# Reshaping a minibinder against a BLUF domain-containing protein

The target was a BLUF domain-containing protein from the Rhizobium/Agrobacterium group.

Target sequence: MPLYKLLYRSDVSLKGSQDDVDRQIGDIVRSSALSNSNVGLTGALIASEGVFIQALEGPLPALEATFEKICQDLRHKRVSLIELAAAEERTFSEWSMARVHDGVAMLAPFTVSNNKDASRLDASLIKTLVTSMRHLLLVG

Starting binder sequence: MSEEEKAKRKAKLEAELEEEKAKKDVLRDKEESQDEDTDEEEAERVLEQIMDVLNRIIEIIPQLQALQ

Backbone model:
Amino acid sequence: MPLYKLLYRSDVSLKGSQDDVDRQIGDIVRSSALSNSNVGLTGALIASEGVFIQALEGPLPALEATFEKICQDLRHKRVSLIELAAAEERTFSEWSMARVHDGVAMLAPFTVSNNKDASRLDASLIKTLVTSMRHLLLVG
Amino acid sequence: MSEEEKAKRKAKLEAELEEEKAKKDVLRDKEESQDEDTDEEEAERVLEQIMDVLNRIIEIIPQLQALQ
């Protein structure tokens, strides 16, 4: 079956203290893992400095349907689609959805909400981010 | 904004959203129907078109939510 990958960033829109926000992010990750497992998706999520970055992998119809739900979710705003491409293999095959912690320094190019800058992200930078996300999940 | 203008704007945005969703479905079927003889550049071009449609949907949905 053909495999595809999708990457997006958005601005977090959650209320409460830092601890409240962190708990809500944990809830998002757990519910996403359940939903993804039902439709054959795998992926990982970073939530840091007010930004979500999420990578998803799987069949194209599932990616499209899931992304449409993501666009309607009020827990974030200013969604920007960074990549949609064919994939030869899953980067996050072990996880229906997992949260990556402590990767803040590599996020700087992806935390900009300016639409013009989002269109200038190159494939090398995207690959570095995704590879680093996997590394952090395996060691952490 | 009057309720009449709100209703007209909402209907226009809903029609645009349905049009983009229909385009997306056609493009997805085209992408998934490609075989081993399909040019890889053509397959990448279809994915770029799907990405453009998704970007239009990204712009439409918040505008509809603001009219709720």

All structures and outcomes here were computed, and no binding was measured.

## 1. K24N + I58W + Q65T

Predicted affinity fell relative to the starting design, which remained the baseline. In the binder's first helix, Lys24 had formed salt bridges with target Glu64 and Glu68, which neutral asparagine could not replace. In its second helix, Thr65 lost glutamine's hydrogen bond to the backbone of target Gln72. Binder Trp58 spread across target Phe67, Glu68, Cys71 and Gln72 but left Val79, and the broader contact apparently did not offset the losses.

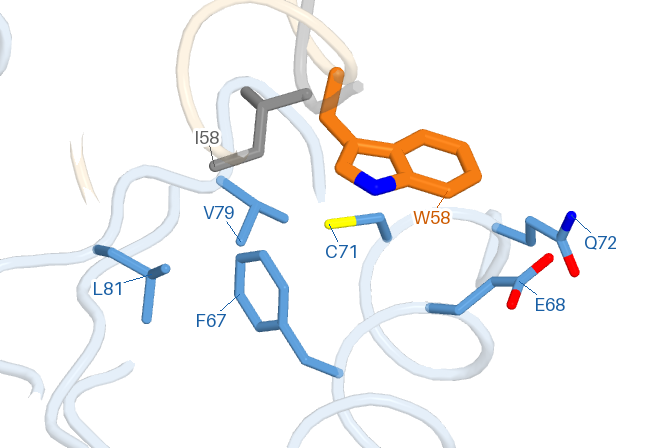
I58W beside target Phe67, Glu68, Cys71, Gln72 and Val79, with the old side chain gray, the new one orange and target residues blue. These views use one predicted model apiece and draw its polar contacts as dashes; the discussion ignores those that don't recur across predictions.

## 2. K24L + L47F + I58F

This mutant lowered predicted affinity and was not kept. The binder changed position, with its Phe58 lying among target Leu6, Leu60, Leu63, Phe67 and nearby residues. Binder Leu24 gave up the salt bridges, while Phe47 met only target Ala86, where leucine had also covered Tyr4, Leu84 and Ala85.

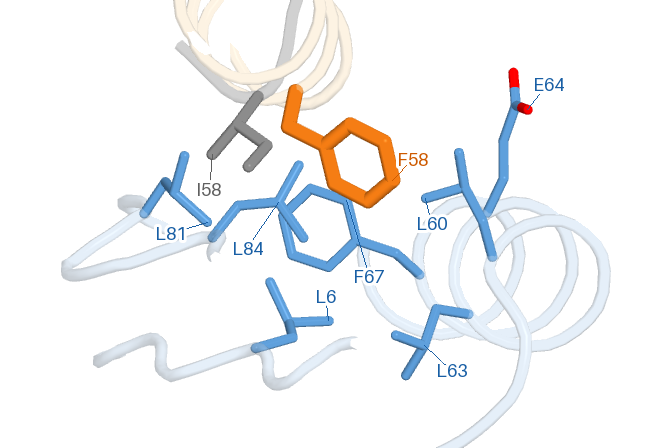
I58F near target Leu6, Leu60, Leu63 and Phe67, with the old binder overlaid on the new pose.

## 3. E32W + M51V + Q65W

Predicted affinity declined, leaving the baseline unchanged. Binder Trp32 extended beyond target Pro61 toward the target's N-terminus, and Trp65 traded a hydrogen bond for contact with target Gln72 and Leu74. Binder Met51 had lain along the target strand from Leu81 to Glu83, but valine reached only Leu84. Extra contact at the edges may have been a poor exchange for this central packing.

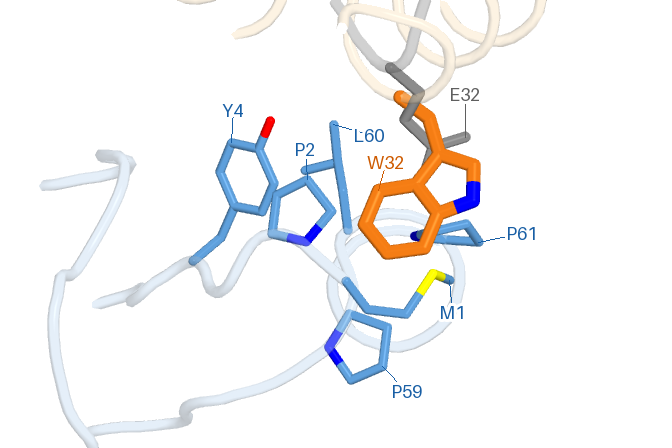
E32W with target Met1, Pro2, Tyr4, Pro59, Leu60 and Pro61.

## 4. K21V + E32R + I58E

A large drop in predicted affinity ruled this mutant out. Binder Val21 lost lysine's faint contact with target Glu68, and Arg32 only grazed target Pro61. Binder Glu58 hydrogen-bonded to the backbone of target Leu81, but put a charge where isoleucine had nestled against Phe67 and Val79. Stripping water from that carboxylate was a plausible cost.

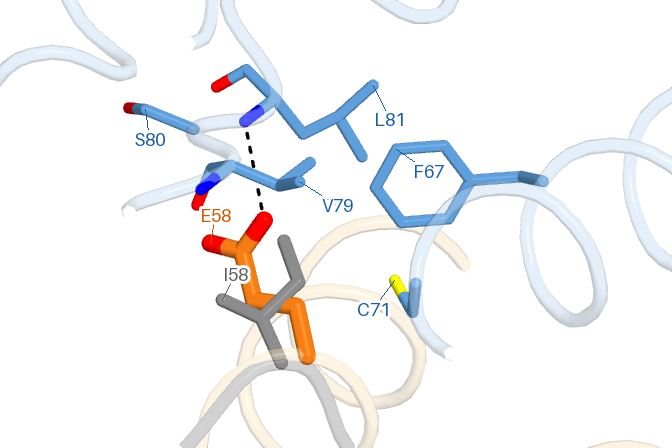
I58E among target Phe67, Val79, Ser80 and Leu81.

## 5. E31K + L54K + I61A

Predicted affinity fell sharply, and the baseline stood. The binder could not be placed reliably, so only the old contacts offered clues. Its Glu31 had hydrogen-bonded to target Tyr4, Leu54 had rested against target Phe67 and Leu81, and Ile61 against target Cys71 and Gln72. Reversing a charge, charging a hydrophobic position and trimming a side chain could each have contributed.

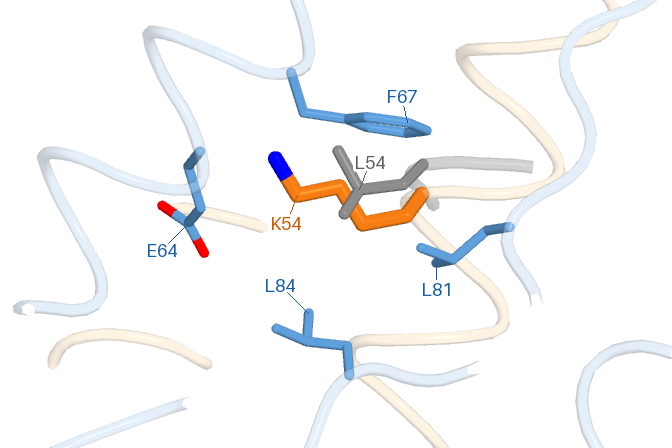
L54K with target Glu64, Phe67, Leu81 and Leu84.

## 6. K21R + M51F + I58V

Predicted affinity rose, and all three substitutions entered the baseline. Binder Arg21 formed a salt bridge with target Glu68, which lysine had only brushed. Binder Phe51 kept methionine's contacts with target Leu81, Ile82 and Glu83 and added Leu84, its flat ring apparently suiting the strand's surface. The smaller binder Val58 still met target Phe67 and Val79. The gain could not be assigned to any single substitution.

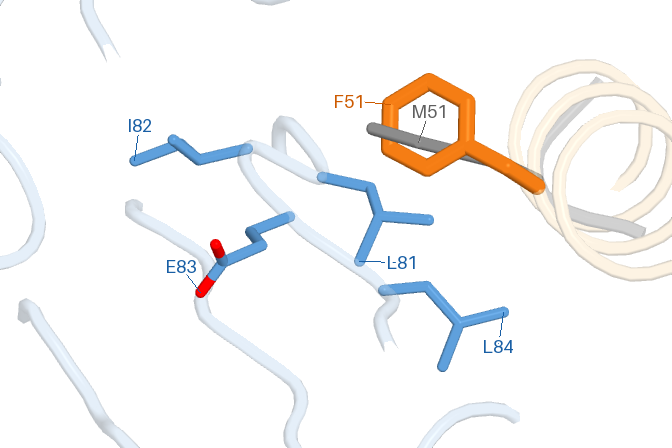
M51F along target Leu81, Ile82, Glu83 and Leu84.

## 7. E31F + L47Y + L54W

These substitutions cut predicted affinity steeply and were discarded. Binder Phe31 stayed against target Tyr4 and Leu60 but could not hydrogen-bond. Binder Tyr47 left leucine's site around target Tyr4 and Leu84 for Arg120, while Trp54 spread toward target Glu64 and Glu68. Binder Ile50 also lost target Leu84, suggesting that the rings disturbed the fit.

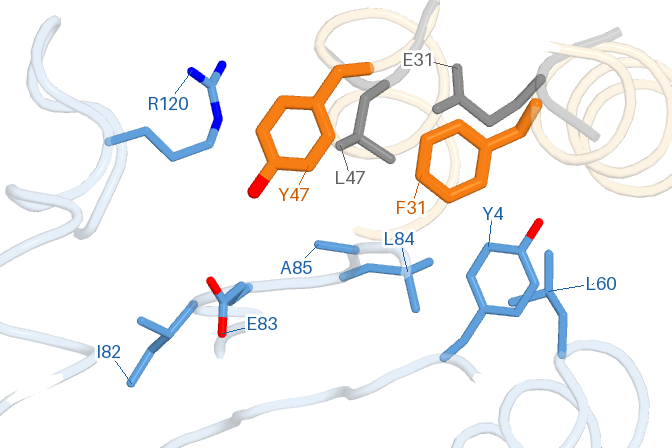
L47Y + E31F with target Tyr4, Leu60, Leu84 and Arg120, the old binder overlaid on the new pose.

## 8. R21M + L47N + L54E

Predicted affinity plunged, so the baseline was retained. No dependable binding arrangement emerged. Binder Met21 lacked the charge to pair with target Glu68, and Asn47 and Glu54 replaced leucines that had covered hydrophobic target surface. As in mutant 5, a charge at binder position 54 was a suspect, though not an isolated one.

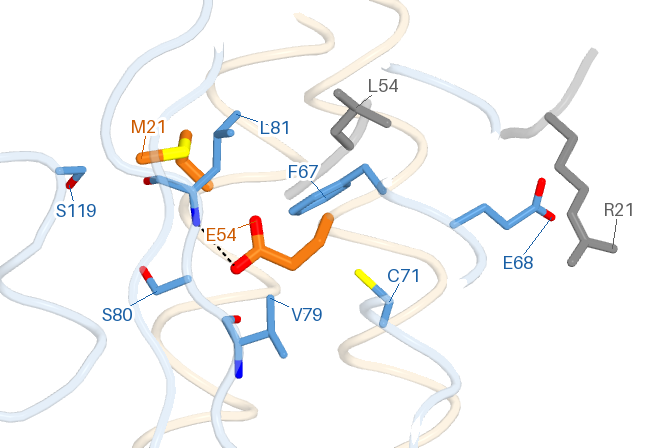
L54E + R21M with target Phe67, Glu68, Val79 and Leu81.

## 9. A15G + R28T + L47M

Predicted affinity increased, making this mutant the baseline. Flexible binder Met47 kept target Tyr4, Leu84 and Ala85 and exchanged Ala86 for Leu60, perhaps filling that hydrophobic patch better. Binder Thr28 replaced arginine's salt bridge to target Glu64 with a hydrogen bond, staying against Leu60 but leaving Pro61. Binder position 15 had no lasting target contact before or after.

Binder Lys24 lost its bridge to target Glu68, while binder Asp25 no longer sat near the like-charged target Glu64. The contacts did not show which change mattered most.

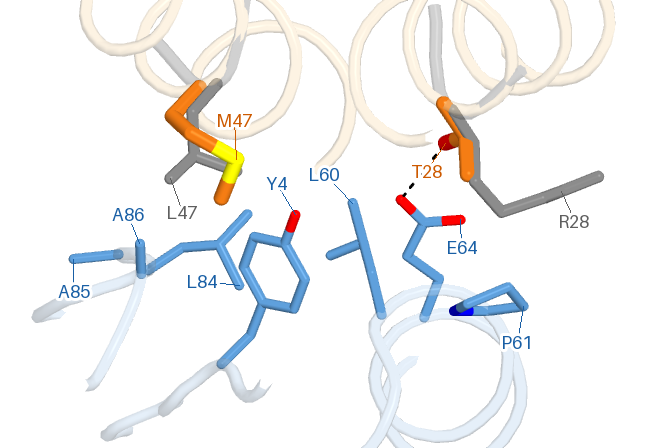
L47M + R28T with target Tyr4, Leu60, Glu64, Leu84 and Ala85.

## 10. M47Y + F51I + V58E

This combination was dropped after a large fall in predicted affinity. Binder Tyr47 and Glu58 both gained hydrogen bonds to the target backbone, but left target Leu60 and Phe67, respectively. Binder Ile51 retained only target Leu84, and Lys24 lost its bridge to target Glu64. The new hydrogen bonds seemed unable to repay the lost packing and charge pairing.

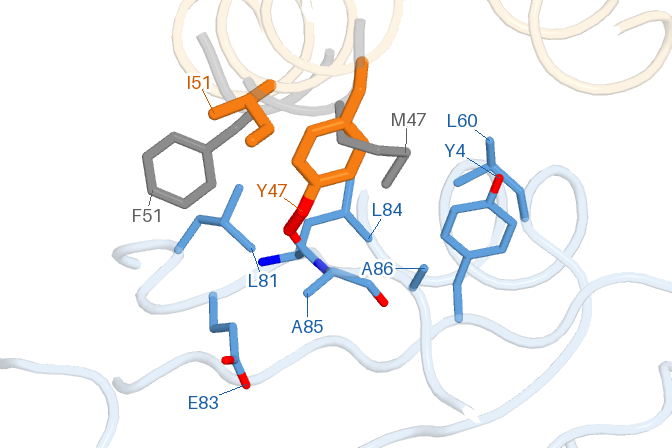
M47Y + F51I with target Tyr4, Leu60, Leu81, Leu84 and Ala85.

## 11. R21F + I50L + I61L

Predicted affinity went down, and the baseline held. Binder Phe21 touched target Glu68 without a salt bridge, although binder Lys24 regained one there. Binder Leu50 only skimmed target Leu84, against which isoleucine had rested, and Leu61 kept target Gln72 but lost Cys71. Even swapping isomers appeared to loosen the packing.

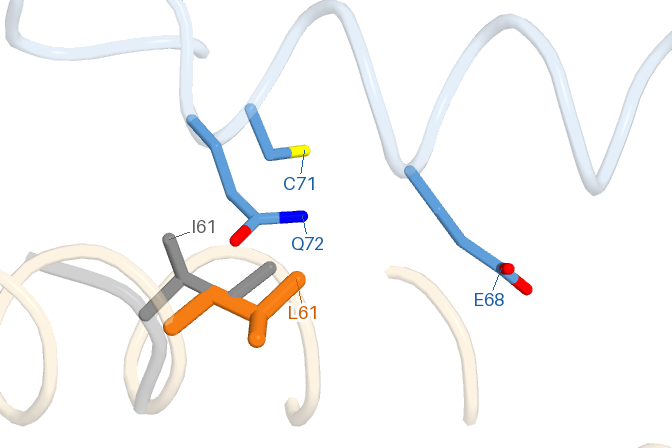
I61L beside target Glu68, Cys71 and Gln72.

## 12. E32P + F51P + L54F

Predicted affinity dropped substantially, and none of the substitutions was kept. Neither binder proline maintained target contact, and proline, lacking a backbone NH, tends to disrupt helices. The binder was repositioned, its Phe54 meeting target Leu60 and Glu64 instead of Phe67 and Leu81, and its Thr28 losing both target partners.

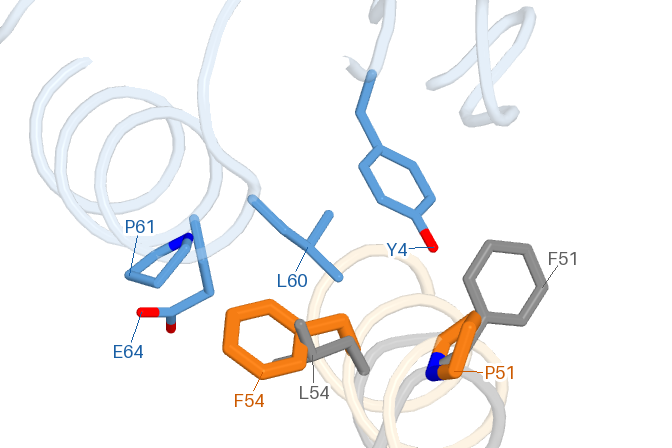
L54F + F51P near target Tyr4, Leu60, Pro61 and Glu64, with the old binder overlaid on the new pose.

## 13. R21Y + L54M + Q65W

The baseline stayed, as predicted affinity decreased. Binder Met54 preserved leucine's contacts and added target Glu64. However, binder Tyr21 offered target Glu68 a hydrogen bond in place of a salt bridge, and Trp65 lost the bond to the backbone of target Gln72. Weaker polar anchoring was a possible cause.

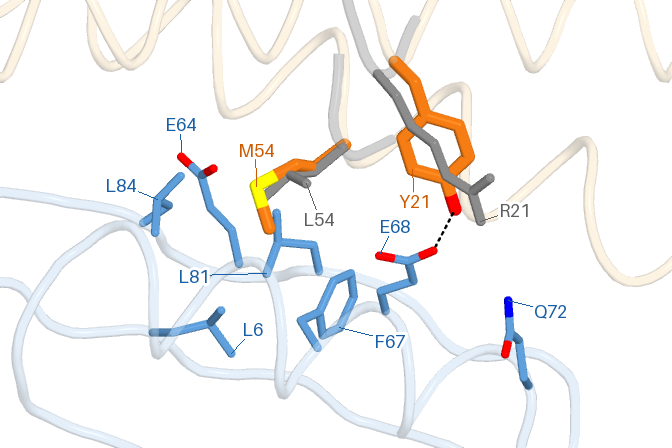
L54M + R21Y with target Glu64, Phe67, Glu68 and Leu81.

## 14. M47A + I50V + F51Y

Predicted affinity fell, and the mutant was set aside. Binder Ala47 no longer reached target Leu60 or Leu84, although binder Val50 touched both. Binder Tyr51 kept most of phenylalanine's strand contacts but lost target Ile82. Shortening two neighboring side chains may have left the interface less well filled.

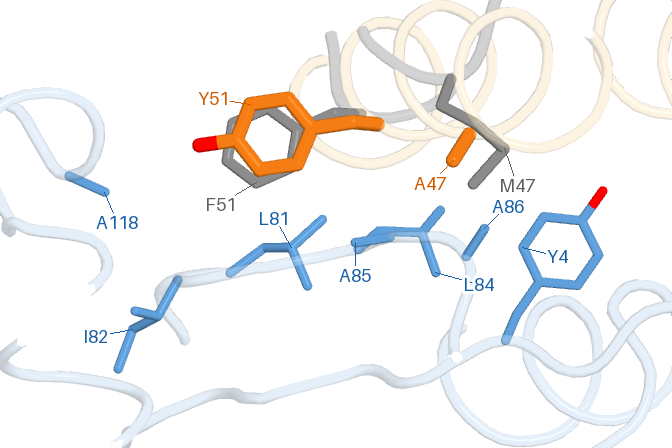
F51Y + M47A with target Tyr4, Leu81, Ile82, Leu84 and Ala85.

## 15. R21W + M47V + F51I

A steep decline in predicted affinity left the baseline in place. Binder Trp21 lay against target Glu68 without pairing with its charge. Binder Val47 retained only target Tyr4, and Ile51 only Leu84. Both branch close to the backbone and probably lacked the reach of methionine and phenylalanine.

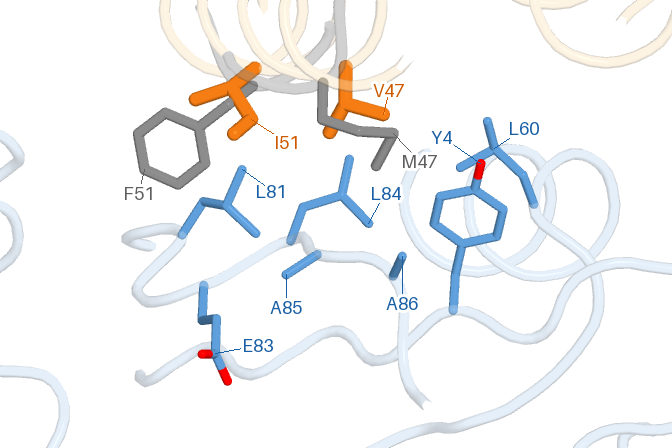
M47V + F51I with target Tyr4, Leu60, Leu81, Glu83 and Leu84.

## 16. E32L + M47L + F51H

Predicted affinity was essentially unchanged, so the baseline was not replaced. Binder Leu32 kept target Pro61 and added Tyr4, while Leu47 restored the contacts it had made in the starting design. Binder His51 lost target Ile82 and Leu84 but hydrogen-bonded to the backbone of Leu81. A polar ring thus seemed tolerable, although gains and losses may have cancelled.

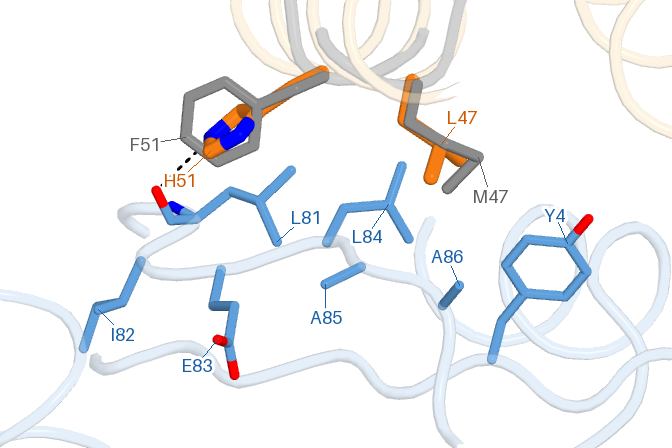
M47L + F51H with target Tyr4, Leu81, Glu83, Leu84 and Ala86.

## 17. R21Q + F51Q + I61L

This mutant reduced predicted affinity and was not adopted. Binder Gln21 hydrogen-bonded to target Glu68, with binder Lys24 taking over the salt bridge. Binder Gln51 bonded to the backbone of target Ile82 and Leu84 but offered less hydrophobic surface than phenylalanine, and Leu61 again lost target Cys71. Any of these changes could have contributed.

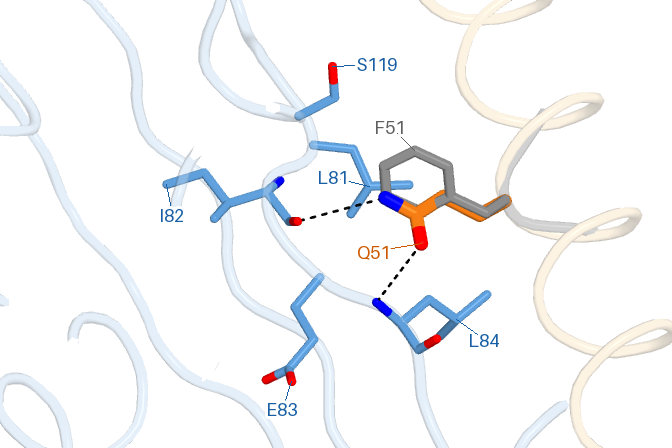
F51Q along target Leu81, Ile82, Glu83 and Leu84.

## The best design and what the target favored

Mutant 9 was best overall, carrying A15G + K21R + R28T + L47M + M51F + I58V. Its interface was confidently modelled, and its predicted affinity was far above the starting design's.

Final binder sequence: MSEEEKAKRKAKLEGELEEERAKKDVLTDKEESQDEDTDEEEAERVMEQIFDVLNRIVEIIPQLQALQ

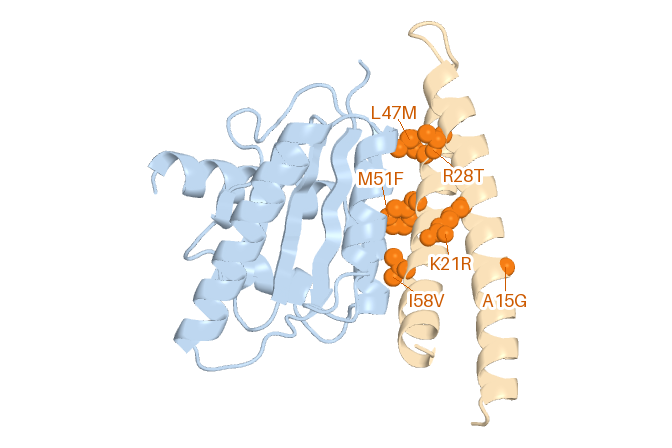
The final complex, with the target pale blue, the binder pale orange and side chains that differ from the start as orange spheres.

Because substitutions came in groups, individual preferences remained inferences. The predictions favored a hydrophobic face on the binder's second helix. This meant methionine or leucine at 47 against target Tyr4 and Leu84, and phenylalanine, or possibly histidine, at 51 along target Leu81 to Leu84. Binder Leu54 and a compact valine or isoleucine at 58 covered target Phe67, flanked by binder Ile50 on target Leu84 and Ile61 on target Cys71.

Around that face, the predictions favored polar partners: binder Arg21 for target Glu68, binder Lys24 and Thr28 for target Glu64, binder Glu31 for target Tyr4, and binder Gln65 for the backbone of target Gln72. They argued against charges or large rings at binder positions 54 and 58, rings or short side chains at 47, valine or isoleucine at 51, and prolines within the helices.